Engineer: The target is a bacterial YbjN domain-containing protein: MTTAGQDYNRLSHPVDLVEQIACVQDWTFERSSEDELTVSVAGEWCDYHISFNWRDDLESLHMACAFDFKVPRNRIPEIYRLLVLINEQLWLGHFDIWSSEGLLLYRQGLMLNGAEPTAKQCEALLQAAIDTCERYYQAFQFVVWAGKRAEDALASTIFETEGQA

The starting design is a 79-residue minibinder: LIQQLKELLESYRLIMEYLVGAYGETKDEYEEAKASGASPKLVYYLRRKGEAYVKQYRMPQEFTKNTRAALAAAEAAAQ

The two are predicted to dock like this:
């Protein structure tokens, strides 16, 4: 069993910091417990649902940002290929799929291991999730709804960004 | 350039075709759930799902318009 909760006396709970950011940004949020918060952010492509979960036993804040669409089972294998291509371009965090649900997620975490969290760290997590999901959303649409191969979907996403930006 | 624009138009057409079908199926489920007296939670979920498809349709619709204009310009320049 972990020693979570012993000897860690923090001035701010990481989830409280995320809530403060959501309030300042006027984002809708739902706090389901001391350790759990979901923020809803309106993006260019869809609404993003960003869940934060603090694990005291791991001294880590986990962030998961869910897309507002479902991947049908017959496109999941090609999504696997797209995930590999996209993830090798990312410095931090990764895209994932809960294949039983068809749910696409961007996931990242913040390990404290006794350190104090900062609002800037929580802001960076939120901004990374939004920016990364906005950058690659169209690639997922191309694979799922237009039936493109993963390589072509990523190439088309880059072309669209440069050709119409 | 011309070929890439044509491929984008086809991709947007396929995306929009999918969304029209998905919306129609969701609307049918919604109407059936209401008629059968299904739980308010299920009726609400189906309504929200349909609204999400409508929101998602707007981007490829706009991109189709812009891409058609770009294609027409590119084809004229190649004359």
């Amino acid at each position: 069993m972990t020693t979570a909760g012993q000897d860690y006396n923090r001035l701010s709970h990481p989830v409280d910091l995320v809530e403060q950011i959501a309030c300042v940004q006027d984002w809708t949020f739902e706090r389901s417990s001391e350790d759990e918060l979901t923020v809803s952010v309106a993006g260019e492509w869809c609404d993003y649902h960003i869940s934060f979960n603090w694990r005291d036993d791991l001294e880590s804040l986990h962030m998961a940002c869910a897309f507002d669409f479902k991947v049908p089972r017959n496109r999941i294998p090609e999504i696997y290929r797209l995930l590999v291509l996209i993830n090798e371009q990312l410095w931090l965090g990764h895209f994932d799929i809960w294949s039983s649900e068809g749910l696409l997620l961007y996931r990242q975490g913040l390990m404290l291991n006794g350190a104090e969290p900062t609002a800037k760290q929580c802001e960076a997590l939120l901004q990374a999730a939004i920016d990364t999901c906005e950058r690659y959303y169209q690639a997922f649409q191309f694979v799922v709804w237009a039936g493109k191969r993963a390589e072509d979907a990523l190439a088309s996403t880059i072309f669209e960004t440069e050709g119409q930006a | 350039l011309i070929q890439q624009l044509k491929e984008l138009l086809e991709s947007y057409r396929l995306i929009m075709e999918y969304l029209v079908g998905a919306y129609g199926e969701t609307k049918d489920e919604y109407e059936e759930a209401k008629a059968s007296g299904a739980s308010p939670k299920l009726v609400y979920y189906l309504r929200r799902k349909g609204e999400a498809y409508v929101k998602q349709y707007r981007m490829p619709q706009e991109f189709t318009k812009n891409t058609r204009a770009a294609l027409a310009a590119a084809e004229a320049a190649a004359q």

How does it sit?

Analyst: The structures, and every verdict on whether binding rises, falls or holds, are computed rather than measured. Binder helix 1 lies along the target's Phe142, Trp145, Ala146 and Phe159, while helix 2 meets its Trp45, Cys46, Asp47 and Asp68. Mutations are always in the binder, and the partners they touch are the target's.

Engineer: The first step changes tyrosine 44 to asparagine and threonine 67 to serine, both in helix 2 without steady target contact. How does that alter the interaction?

Analyst: It is predicted to be enhanced, making this the running best. Asn44 still has no steady partner and Ser67 only grazes Glu160 and Gln164, so the contacts don't explain the gain.

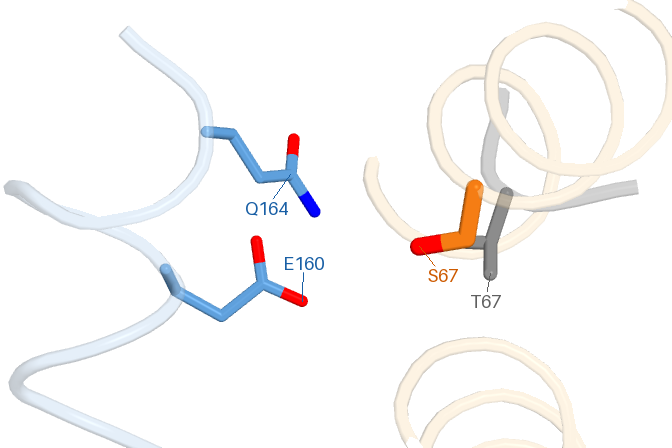
Threonine 67 to serine near Glu160 and Gln164, with old side chains gray, new ones orange and target residues blue. Dashes in these pictures mark polar contacts in a single prediction; the text counts only contacts that most of the models share.

Engineer: Next come tyrosine 12 to isoleucine and methionine 59 to aspartate. Tyr12, in helix 1, rests on Phe142 and hydrogen-bonds to Gln138 and Glu160; Met59, in helix 2, lies against Trp45. Could these boost binding?

Analyst: No, predicted binding falls sharply, with no reliable pose. Isoleucine cannot make those hydrogen bonds, and aspartate puts charge against an aromatic ring; either could be responsible.

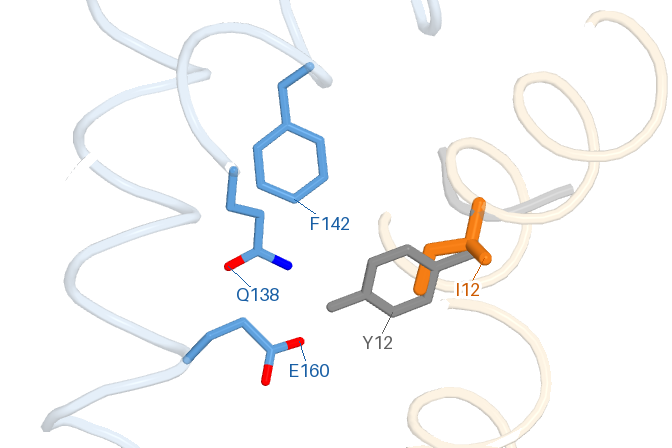
Tyrosine 12 to isoleucine, overlaid on the earlier pose, with Gln138, Phe142 and Glu160.

Engineer: Does binding survive leucine 19 to tyrosine with glutamine 56 to threonine? Both touch Trp145, from helices 1 and 2 respectively, and Gln56 hydrogen-bonds to Tyr137 and the Asp68 backbone.

Analyst: No, it is predicted to weaken greatly, and the placement becomes uncertain. Tyrosine may crowd Trp145, or threonine may be too short to fill glutamine's space.

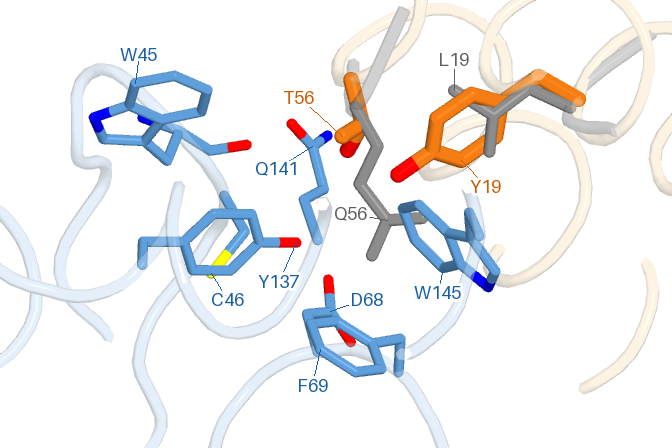
Glutamine 56 to threonine and leucine 19 to tyrosine, overlaid on the earlier pose, with Asp68, Tyr137 and Trp145.

Engineer: In helix 1, Ser11 touches Phe142 and hydrogen-bonds to Lys148, while Tyr18 leans on Trp145. After serine 11 to glutamine and tyrosine 18 to histidine, is binding tighter or looser?

Analyst: Much looser, the prediction suggests, with no dependable arrangement. Glutamine may overfill a small site, and histidine offers Trp145 less hydrophobic surface.

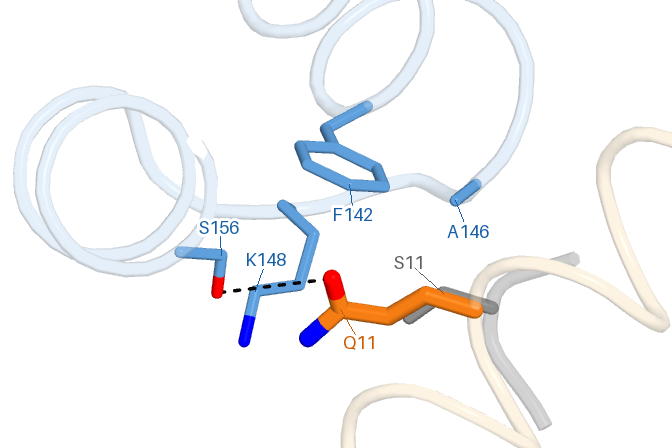
Serine 11 to glutamine, with Phe142 and Lys148.

Engineer: What is the effect of tyrosine 12 to phenylalanine with glutamine 56 to phenylalanine, replacing the hydrogen bonders to Glu160 and Tyr137?

Analyst: The modelled interaction is greatly diminished, and no convincing pose emerges. Position 12 keeps its ring but loses its hydroxyl, which may matter, though a rigid ring at 56 could also clash.

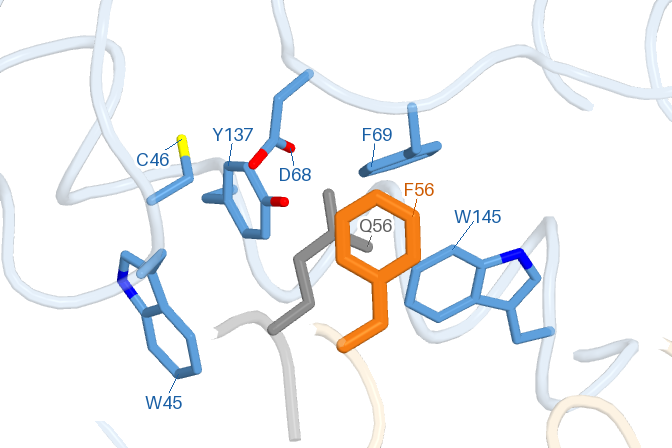
Glutamine 56 to phenylalanine, with Trp45, Asp68, Tyr137 and Trp145.

Engineer: Could methionine 59 to tyrosine and phenylalanine 63 to lysine improve binding? Both old residues pack against Trp45 from helix 2, and Phe63 also meets Gln138.

Analyst: No, they are expected to reduce it. Tyr59 keeps Trp45, but Lys63 trades its packing for a salt bridge with Glu160, and binder Gln56 loses its bond to Tyr137. An exposed charge pair may not repay the lost aromatic contact.

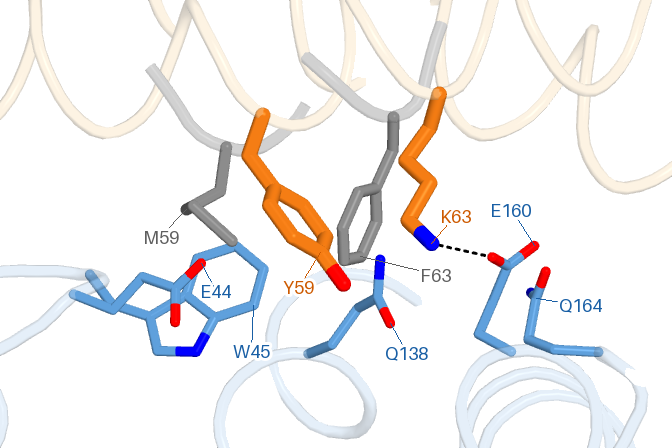
Methionine 59 to tyrosine and phenylalanine 63 to lysine, with Trp45, Gln138 and Glu160.

Engineer: Lys55, in helix 2, touches Cys46, hydrogen-bonds to the Gly43 backbone and forms a salt bridge with Asp47. Does binding stay intact with lysine 55 to arginine plus glutamine 56 to methionine, beside Trp145?

Analyst: Yes, predicted binding is about level, and the running best stands. Arg55 keeps both polar links, while Met56 packs against Asp68 and Trp145. Packing may offset glutamine's lost hydrogen bonds.

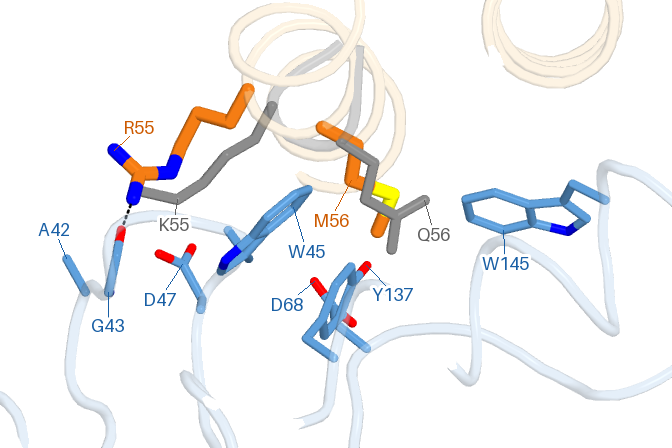
Glutamine 56 to methionine and lysine 55 to arginine, with Gly43, Asp47, Asp68 and Trp145.

Engineer: Leu14, in helix 1, sits against Ala146. After leucine 14 to tryptophan and lysine 55 to tyrosine, at the Asp47 salt bridge, does the binder hold more or less tightly?

Analyst: Far less tightly in the model, which finds no trustworthy pose. Either large ring might crowd the interface, and tyrosine removes the positive charge.

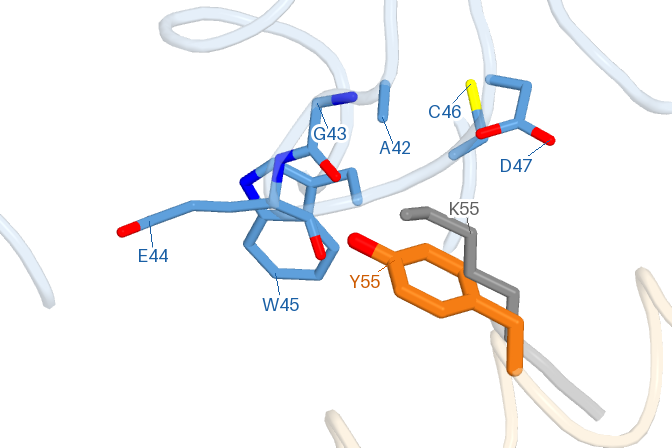
Lysine 55 to tyrosine, overlaid on the earlier pose, with Gly43, Cys46 and Asp47.

Engineer: How do leucine 14 to glycine and tyrosine 18 to tryptophan, at the Ala146 and Trp145 contacts, change the interaction?

Analyst: It is predicted to be much diminished, with the binder's position unresolved. Glycine removes packing and tends to destabilize helices, while tryptophan may not fit where tyrosine does.

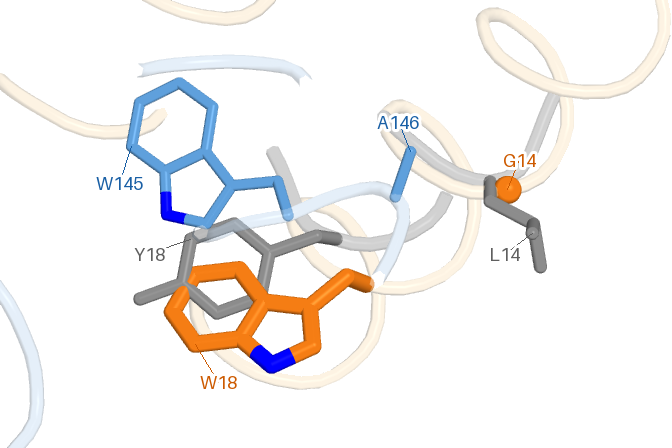
Tyrosine 18 to tryptophan and leucine 14 to glycine, with Trp145 and Ala146.

Engineer: Ile15, in helix 1, nestles among Gln141, Phe142, Trp145 and Ala146. Could isoleucine 15 to phenylalanine help, together with phenylalanine 63 to methionine beside Trp45?

Analyst: No, computed binding drops steeply and no pose is credible. The enclosed site at 15 may lack room for a ring, though losing the ring at 63 could also contribute.

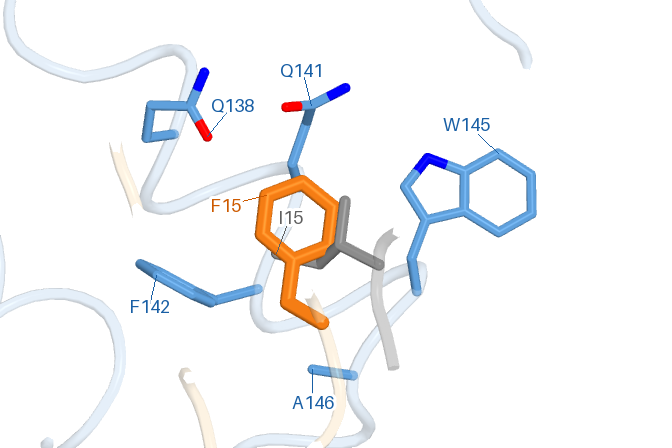
Isoleucine 15 to phenylalanine, with Gln141, Phe142, Trp145 and Ala146.

Engineer: Does binding withstand leucine 1 to phenylalanine and leucine 8 to methionine? Leu1, on the terminal loop, touches Phe159; Leu8, in helix 1, touches Phe142, Phe159 and Glu160.

Analyst: No, it is predicted to weaken. Both keep their partners and Met8 adds Ser156, so the contacts leave this loss unexplained.

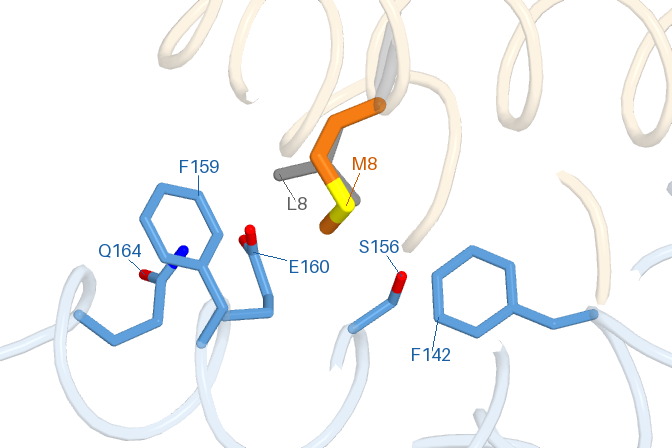
Leucine 8 to methionine, with Phe142, Ser156, Phe159 and Glu160.

Engineer: Now glutamine 56 to methionine returns with lysine 55 to serine, replacing the partners of Tyr137 and Asp47. Stronger or weaker?

Analyst: Weaker, by prediction. Met56 packs against Asp68, Phe69 and Trp145, and binder Arg58 gains a bond to the Glu44 backbone, but Ser55 merely brushes Trp45. The version with Arg55 holds level and differs only there, so serine probably lacks the reach or charge.

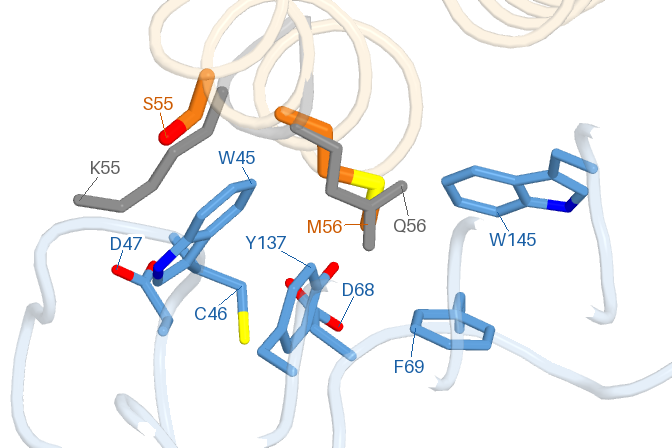
Glutamine 56 to methionine and lysine 55 to serine, with Trp45, Asp47, Asp68 and Trp145.

Engineer: What follows from leucine 14 to isoleucine, against Ala146, and alanine 52 to isoleucine, where helix 2 just skims Asp68?

Analyst: A far poorer predicted interaction, without a settled pose. Isoleucine branches near the backbone and suits helices less well; at 52, its bulk might also push the target away.

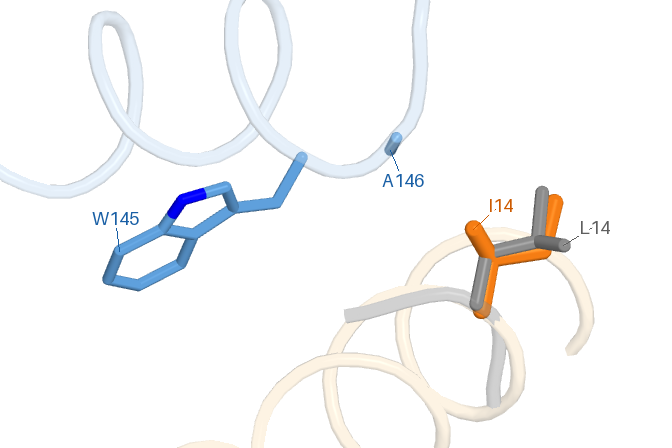
Leucine 14 to isoleucine, with Trp145 and Ala146.

Engineer: Could tyrosine 12 to glutamine and arginine 58 to methionine strengthen binding? Tyr12 meets Gln138, Phe142 and Glu160, while Arg58, in helix 2, has no lasting partner.

Analyst: No, the model suggests a reduction, and the pose is doubtful. Every replacement of Tyr12 accompanies a loss, hinting that both ring and hydroxyl matter, though none is tested alone.

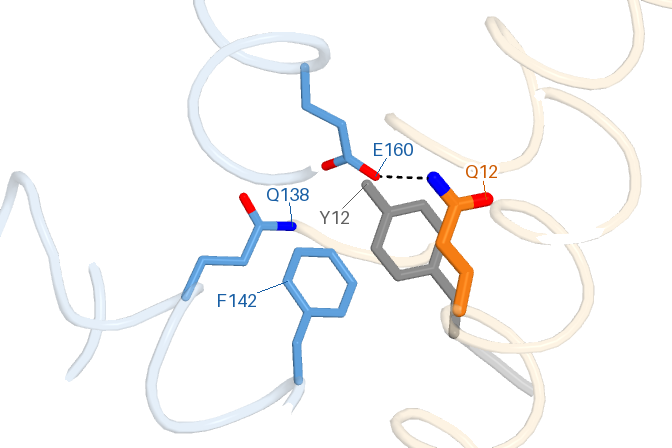
Tyrosine 12 to glutamine, with Gln138, Phe142 and Glu160.

Engineer: Is binding preserved with isoleucine 15 to proline and leucine 19 to tyrosine, both against Trp145?

Analyst: No, it is expected to weaken severely, with no clear placement. Proline probably distorts helix 1, although Tyr19 also features in an earlier large loss.

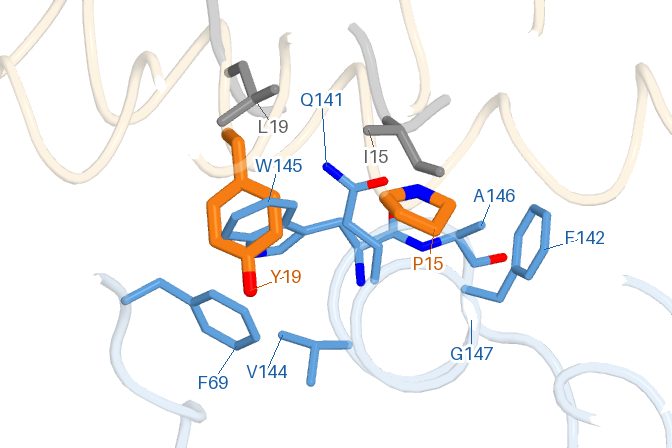
Isoleucine 15 to proline and leucine 19 to tyrosine, overlaid on the earlier pose, with Phe142, Trp145 and Ala146.

Engineer: Met16, in helix 1, makes no steady contact, and Pro60, in helix 2, lightly touches Trp45 and Gln141. After methionine 16 to lysine and proline 60 to asparagine, is binding tighter or looser?

Analyst: Much tighter, it is predicted, and this becomes the running best. Neither new residue holds the target steadily. Instead, binder Lys41 pairs with Glu30, binder Tyr45 hydrogen-bonds to Asp68, and Tyr12 packs against Glu160. Meanwhile Lys55 loses Cys46 and Asp47, and Gln56 its Asp68 bond. Removing proline may let helix 2 reseat, though Lys16 could share the credit.

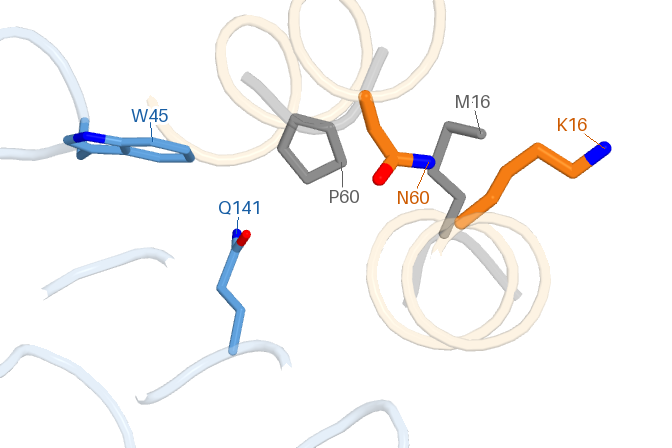
Proline 60 to asparagine and methionine 16 to lysine, with Trp45 and Gln141.

Engineer: In that design, helix 2's Arg48 forms a salt bridge with Asp47, and Phe63 touches Trp45, Gln138 and Glu160. What do arginine 48 to tyrosine and phenylalanine 63 to histidine do?

Analyst: They greatly diminish the predicted interaction. Tyr48 has no steady partner and His63 keeps only Trp45. Binder Lys55 regains Asp47, but the links from binder Lys41, Tyr45 and Lys49 to Glu30 and Asp68 vanish, suggesting helix 2 loosens.

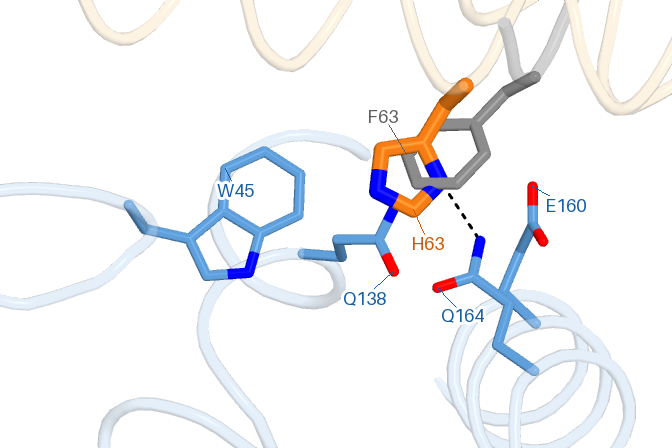
Phenylalanine 63 to histidine, with Trp45, Gln138 and Glu160.

Engineer: Which design is best overall?

Analyst: The one carrying Lys16, Asn44, Asn60 and Ser67, with a confident interface and far better predicted binding than the start: LIQQLKELLESYRLIKEYLVGAYGETKDEYEEAKASGASPKLVNYLRRKGEAYVKQYRMNQEFTKNSRAALAAAEAAAQ

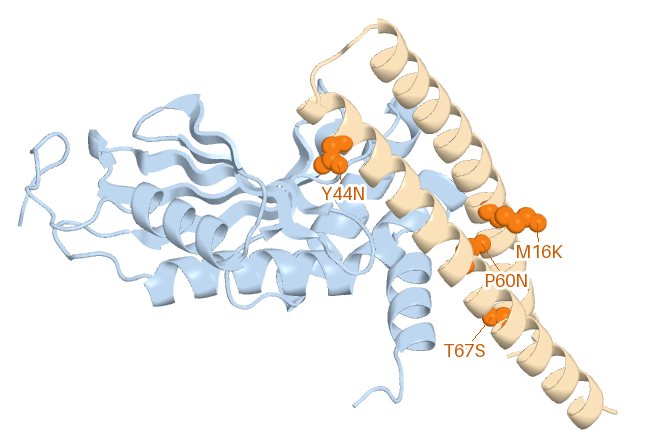
The final complex, target pale blue and binder pale orange, with side chains that differ from the start as orange spheres.

Engineer: So what does this target want?

Analyst: The predictions favor fitted hydrophobic side chains over the target's Phe142, Trp145, Ala146 and Phe159: binder leucines 1, 5, 8, 14 and 19, Ile15 and Tyr18, alongside a small Ser11. Tyr12 supplies a ring for Phe142 and a hydroxyl for Glu160.

On helix 2, they favor Met59 and Phe63 against the target's Trp45, positive Lys41 and Arg48 facing Glu30 and Asp47, and binder Tyr45 and Lys49 at Asp68. Position 55 suits a long, basic residue and 52 a small one. Position 56 suits glutamine, though methionine appears tolerable alongside Arg55.

They disfavor proline or glycine within helices, extra bulk in snug sites, and charge replacing hydrophobic packing. Because mutations come in pairs, most single-position lessons remain inferences. Both predicted gains come from residues with little or no target contact, so positions that may shape the helices deserve attention too.